# Changing a nanobody against a DUF3168 domain-containing protein

Target, a DUF3168 domain-containing protein: MDPQQELFTELLLELKEKYQDTGIGVYDTFLPPDKTPYPFVYLADSTQDDQANKTTVFGAVSQVIHVWHNNPRQRGTLSKILLEIKDMCYKIGETKNFGWSLVRVNQRILSDTTTKEPLMHGVLELEFTFN

Starting nanobody, numbered sequentially: QVQLVESGGGLVQPGGSLRLSCAASGFTLSDAVMYWVRQAPGKGPEWLSHMNILGIPIKYTDSVKGRFTISRDNAKNTLYLQMNSLKPDDTAVYYCVAIHSDNPGIPYWGQGTQVTVSS

This is the structural model for those sequences.
Amino acid sequence: MDPQQELFTELLLELKEKYQDTGIGVYDTFLPPDKTPYPFVYLADSTQDDQANKTTVFGAVSQVIHVWHNNPRQRGTLSKILLEIKDMCYKIGETKNFGWSLVRVNQRILSDTTTKEPLMHGVLELEFTFN
Amino acid sequence: QVQLVESGGGLVQPGGSLRLSCAASGFTLSDAVMYWVRQAPGKGPEWLSHMNILGIPIKYTDSVKGRFTISRDNAKNTLYLQMNSLKPDDTAVYYCVAIHSDNPGIPYWGQGTQVTVSS
């Protein structure tokens, strides 16, 4: 059983279902194609930290989710997507082999001015515990 | 110093009810994911239910679903497990467990409270 893979698969499935037919793409590759429509959601790196104790195994998985947008008049759209993803993640309670709960969230919204066109970049750093 | 102290266990007849309490000190319950776990003699631990940081019950294991209810009182810094329609198979030591947001994946265990369901 691989908790990291189970959580990743669950997140990807729920994100794709939520944004189905919205024009918002959900990606899990290192970089989406150059012509990818904005806004989009990118499910990125994760790490796992297992801990054994008396009678059971607890662990943590850190997962990062990115949301990109190129329209500064739609900053509210980016913030709404971040809120929706956070709410979804708080409700994740189980996968096939593990129980889950979101324990910590850090959120940032950044402006990327290093490109010819300005980008807005939302970052969710999520810490899940599993058992 | 984190402490979890369970209480409310005891001897009860089949079909009866008990409410377990888990008093927390050294941290605020709303900063942690809270679990109820039980262990019957000669068996491994069974994860019954947990409550997320927002105070929402997330799941119940099939053996207790519909009979047990997890809740918390933030003002008293106390977690509860309401147990209804108790069966002999519910006989176990019941533990509360906390995962604090500062230390994801690191559990703090209470000492446990004995529940015995016997006809």

All structures and binding effects here come from computation, not measurement.

## K59→D and P104→T

Q: The nanobody's K59 (CDR2) meets target E94, and its P104 (CDR3) meets target R104 and E127. Would you expect K59→D with P104→T to destabilise the complex?

A: Yes, it is likely destabilised severely, with no reliable pose. Aspartate may repel E94, and losing proline may loosen CDR3. The starting design remains the parent sequence, the best so far.

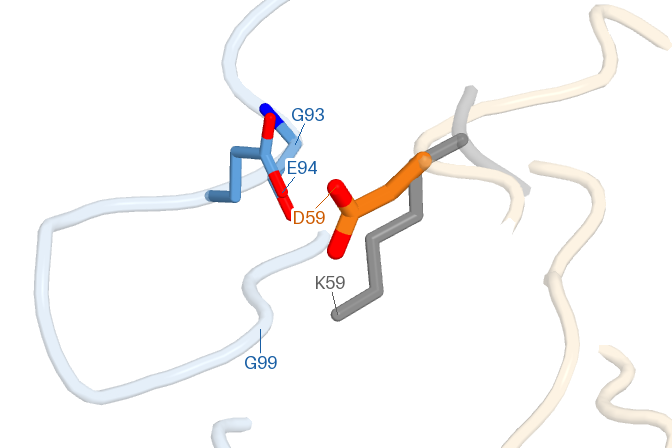
K59→D (old side chain gray, new orange), overlaid on the parent's pose near target G93, E94 and G99 (blue). Each close-up shows one of several predicted models, with close polar atoms joined by dashes; the text counts only contacts that most of the models share.

## S101→T and G105→I

Q: In CDR3, S101 touches target V103 and hydrogen-bonds through its backbone to R104, while G105 grazes target Q51, F58, G59, A60 and T129. Which direction does predicted affinity move with S101→T and G105→I?

A: Steeply downward. The mutant finds no convincing placement, perhaps because the added branches crowd the loop.

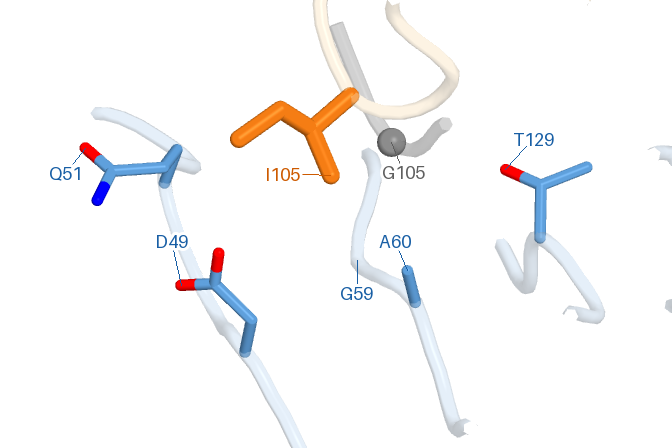
G105→I beside target D49, Q51, G59, A60 and T129.

## I58→L and G105→L

Q: I58 (CDR2) rests against target K91 and G93, and G105 only skims the target. Would I58→L with G105→L hurt how this binder sticks?

A: No, it should help, actually. L58 additionally reaches target S101, and L105 settles against target D49, G59 and A60. P104 trades target R104 for V103, and V97 leaves target F58. The leucines may fill spare space, though their contributions cannot be separated. This becomes the parent sequence.

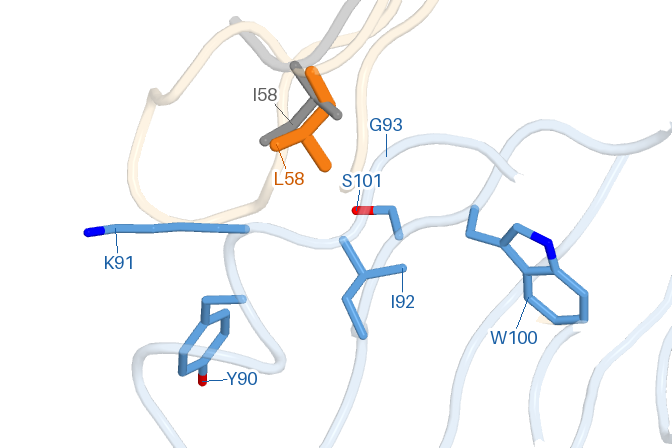
I58→L near target K91, G93 and S101.

## L54→A and D102→E

Q: L54 (CDR2) leans on target Y90, and D102 (CDR3) brushes target R104. What do L54→A and D102→E do to binding?

A: They are predicted to weaken it. A54 holds no lasting contact, and E102 still only brushes R104. V33 also loses target V103, and P104 loses target E127. Alanine is probably too short to cover Y90.

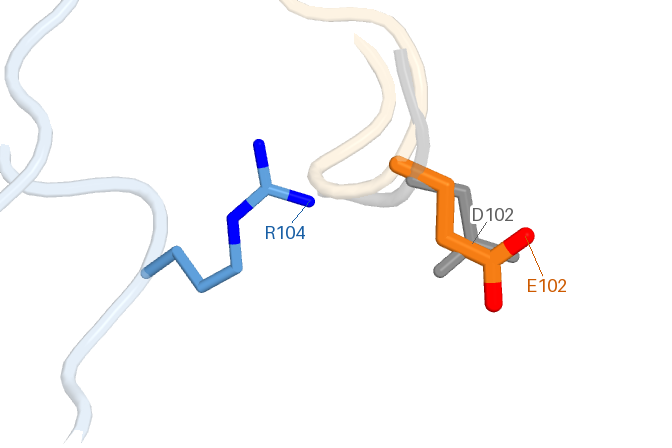
D102→E beside target R104.

## Y35→S and P104→H

Q: Y35 (CDR1) hydrogen-bonds to target N131, and P104 lies against target V103 and E127. Would the Y35→S, P104→H mutant outcompete the parent sequence?

A: No, it is predicted to lose badly, with no dependable pose. Serine may leave a cavity, while histidine lacks proline's backbone restraint.

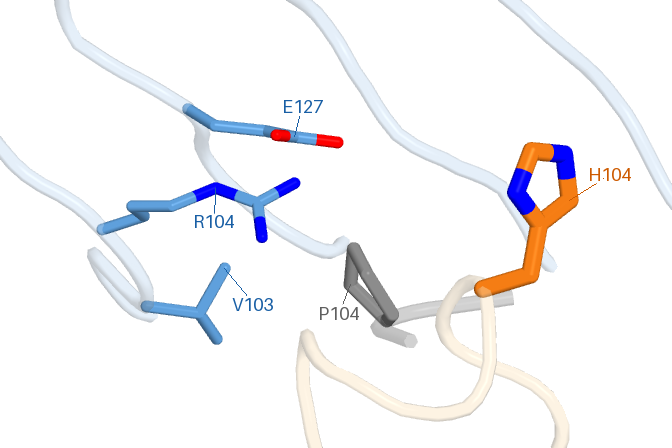
P104→H, overlaid on the parent's pose near target V103, R104 and E127.

## V33→F and H50→F

Q: V33 (CDR1) contacts target S101 and V103, and H50 (CDR2) hydrogen-bonds to the backbone of target W100. Do V33→F and H50→F sacrifice binding strength?

A: Yes, predicted strength collapses, and the arrangement becomes uncertain. Phenylalanine may be too bulky at 33 and cannot supply histidine's hydrogen bond at 50.

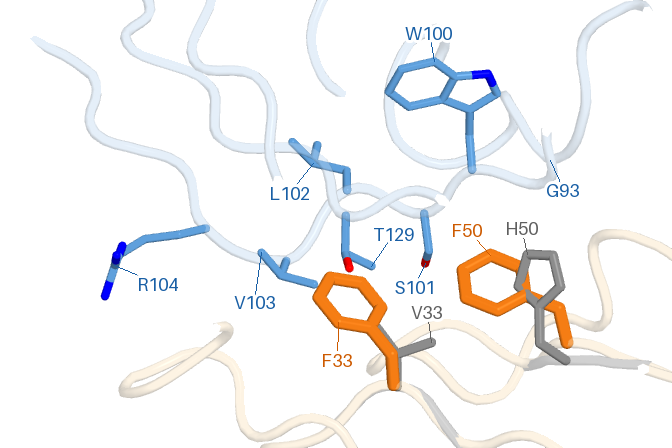
V33→F and H50→F, overlaid on the parent's pose near target W100, S101 and V103.

## L54→F and L105→I

Q: L54 touches target Y90, and L105 covers target D49, G59 and A60. Would you expect L54→F with L105→I to destabilise the complex?

A: Yes, likely by a large margin. F54 still meets Y90, but I105 keeps only D49. Isoleucine may fit this patch poorly, although the new ring could share the blame.

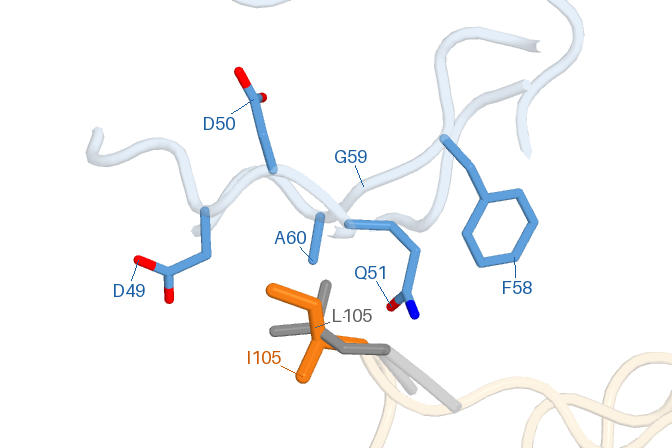
L105→I beside target D49, G59 and A60.

## H50→L and L105→F

Q: H50 bonds to the target's W100 backbone, and L105 sits on its D49, G59 and A60. Which way does predicted affinity move with H50→L and L105→F?

A: Sharply downward, leaving no trustworthy pose. Leucine cannot make that hydrogen bond either, and a ring may overfill the space at 105.

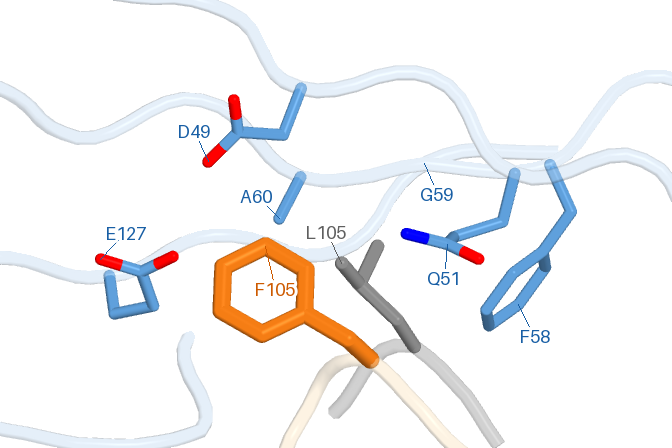
L105→F near target D49, G59 and A60.

## L58→I and I99→V

Q: L58 contacts target K91, G93 and S101, while I99 (CDR3) spans target F58 and T129. Would L58→I with I99→V hurt binding?

A: Yes, it is predicted to hurt greatly. I58 loses target S101, and V99 loses T129. Both may lack the necessary reach, though such modest losses hardly explain so large a drop.

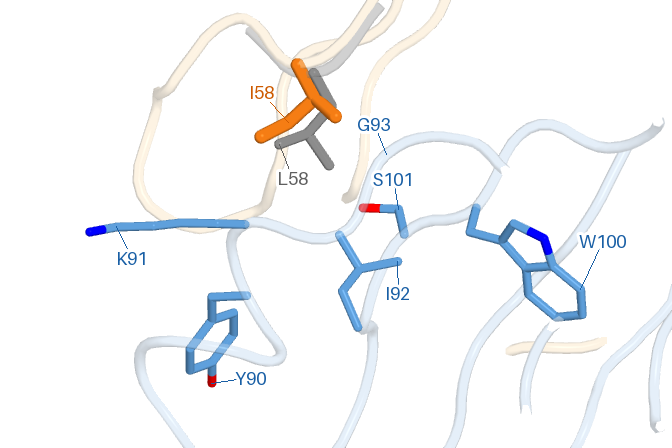
L58→I near target K91, G93 and S101.

## K59→Q and S101→G

Q: K59 lies against target E94, and the nanobody's S101 makes a backbone hydrogen bond to target R104. What do K59→Q and S101→G do to binding?

A: They weaken it in the prediction. Q59 adds a hydrogen bond to E94 and G101 keeps its backbone bond, but L105 loses target A60. Removing a favorable charge or loosening CDR3 may outweigh the new bond.

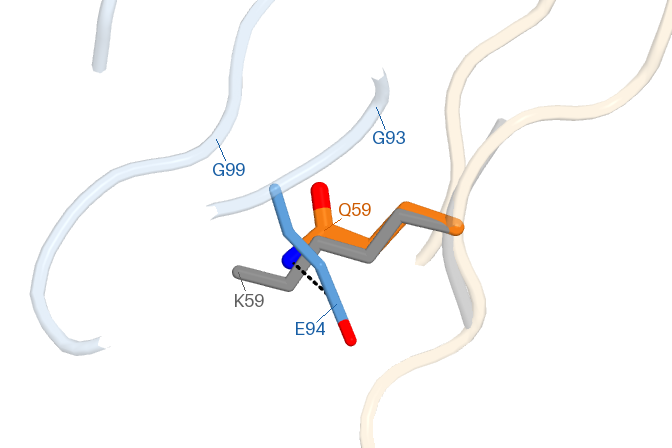
K59→Q beside target E94.

## L54→D and S101→F

Q: L54 covers target Y90, and the nanobody's S101 bonds to target R104. Would the L54→D, S101→F mutant outcompete the parent sequence?

A: No, it would plausibly lose by far, since no credible complex emerges. A carboxylate is a poor partner for an aromatic face, and phenylalanine may crowd position 101.

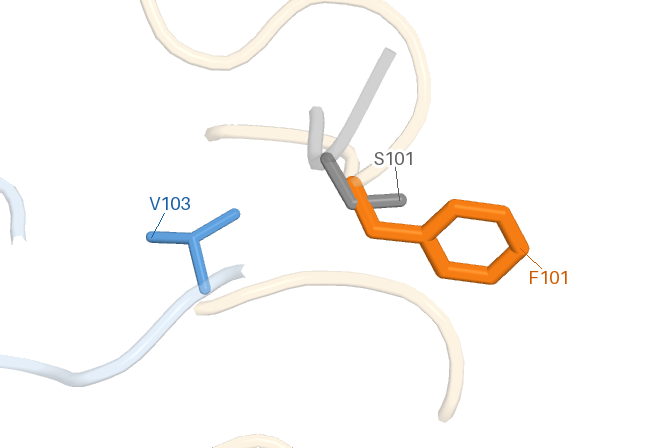
S101→F beside target V103.

## K59→Y and I99→P

Q: K59 meets target E94, and I99 touches target F58 and T129. Do K59→Y and I99→P sacrifice binding strength?

A: Yes, a great deal of predicted strength goes, and the pose is unresolved. Tyrosine removes the charge facing E94, and proline may distort the base of CDR3.

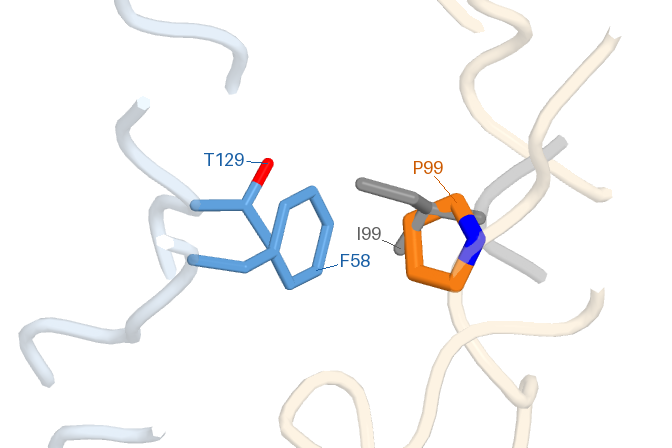
I99→P near target F58 and T129.

## V33→W and Y35→S

Q: V33 touches target S101 and V103, and Y35 bonds to target N131. Would you expect V33→W with Y35→S to destabilise the complex?

A: Yes, it is likely much less stable and lacks a settled pose. Tryptophan probably overfills one site while serine underfills the other.

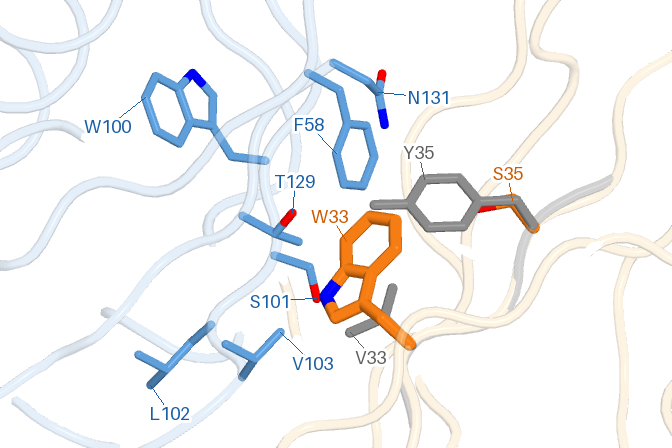
V33→W and Y35→S, overlaid on the parent's pose near target F58, S101, V103 and N131.

## V33→T and L105→V

Q: V33 sits against target S101 and V103, and L105 against target D49, G59 and A60. Which direction does predicted affinity move with V33→T and L105→V?

A: Upward. T33 gives up V103 but hydrogen-bonds to target S101, and V105 adds target Q51. H50 gains a bond to the target's G93 backbone, V97 regains target F58, and P104 reaches target A60. Meanwhile Y35 loses its bond to N131, and framework W47 loses target T56.

Threonine offers a hydroxyl at about valine's size, and the compact V105 may let CDR3 sit closer, though neither is tested alone. This becomes the parent sequence.

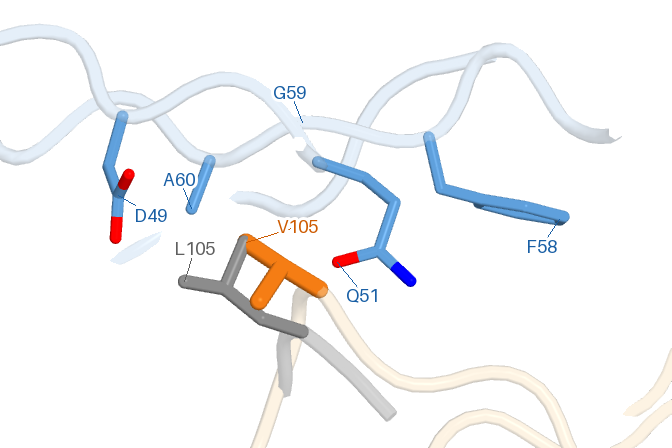
L105→V beside target D49, Q51, G59 and A60.

## S101→G and D102→E

Q: The nanobody's S101 now touches target V103 and bonds to its backbone, as well as to R104, which D102 grazes. Would S101→G with D102→E hurt binding?

A: Yes, it is predicted to hurt. G101 retains only the R104 bond, E102 still just grazes R104, and H50 loses its G93 bond. Serine's hydroxyl probably helps anchor the loop.

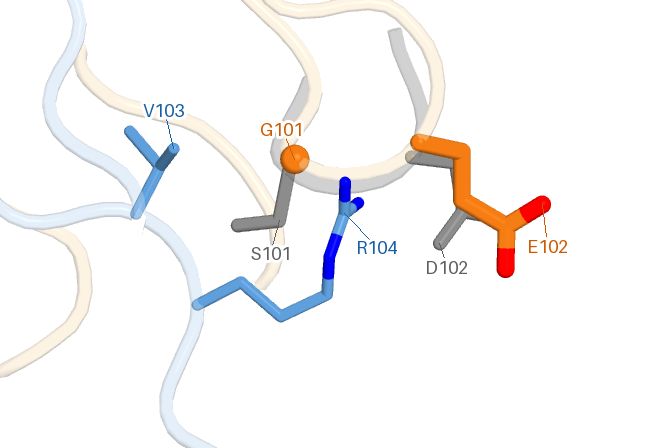
S101→G and D102→E near target V103 and R104.

## T33→H and P104→W

Q: T33 bonds to target S101, while P104 nestles against target A60, V103 and E127 and makes a backbone bond to T129. What do T33→H and P104→W do to binding?

A: They drastically weaken predicted binding, and no clear pose survives. Both sites may be too tight for larger rings.

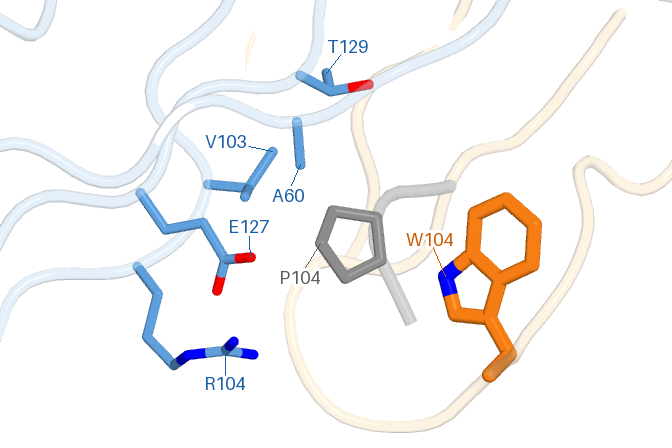
P104→W, overlaid on the parent's pose near target A60, V103, E127 and T129.

## Y35→W and I53→T

Q: Y35 now rests on target F58, and I53 (CDR2) on target Y90. Would the Y35→W, I53→T mutant outcompete the parent sequence?

A: No, it is predicted to fall far behind. W35 touches target N131 instead of F58, W47 also picks up N131, and V97 loses F58. T53 only skims target Y90 and L102. Weaker hydrophobic cover of F58 and Y90 is a plausible cause.

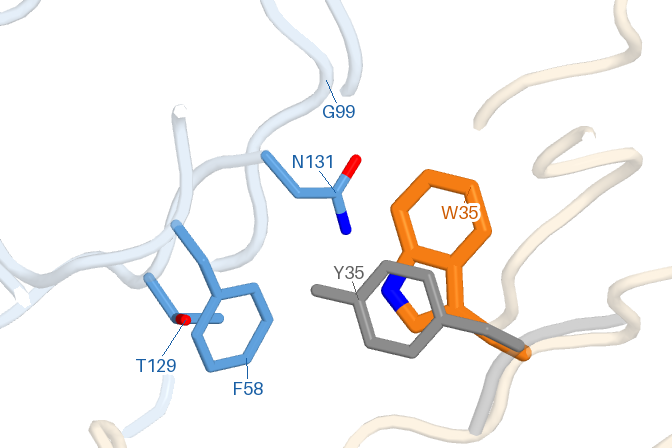
Y35→W near target F58 and N131.

## The resulting design

The best design carries V33→T, I58→L and G105→V. It has a confidently modelled interface and is predicted to bind far better than the start.

Final sequence: QVQLVESGGGLVQPGGSLRLSCAASGFTLSDATMYWVRQAPGKGPEWLSHMNILGIPLKYTDSVKGRFTISRDNAKNTLYLQMNSLKPDDTAVYYCVAIHSDNPVIPYWGQGTQVTVSS

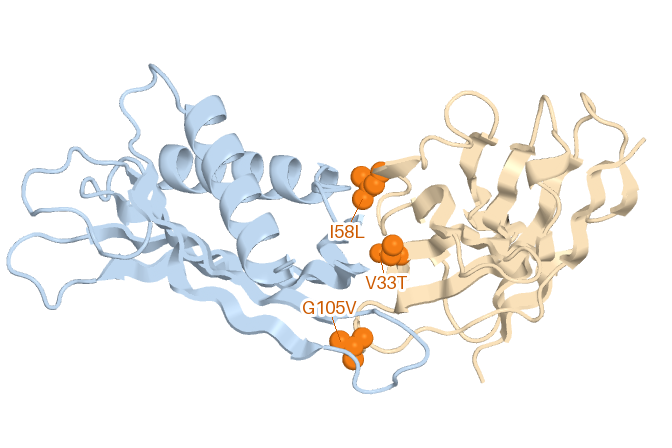
The final complex, with the target pale blue, the nanobody pale orange and changed side chains as orange spheres.

## What this target wants

The predictions favor hydrophobic cover for the target's exposed rings: nanobody Y35, W47, V97, I99 and P107 around F58, and I53 and L54 against Y90. Leucine suits position 58, beside target K91, G93 and S101. Valine or leucine suits position 105, over target D49, G59 and A60, with valine in the best design.

They also favor compact hydrogen-bonding side chains: T33 for target S101, and H50, N52 and S101 for the target's backbone. Lysine at 59 complements target E94, and proline at 104 fits among target A60, V103 and E127.

Because changes always come in pairs, the warnings are tentative. The predictions disfavor large rings at 33, 101, 104 and 105, isoleucine at 105, nonpolar replacements at 50, acids at 54 or 59, and smaller side chains at 35, 53, 54, 99 and 101.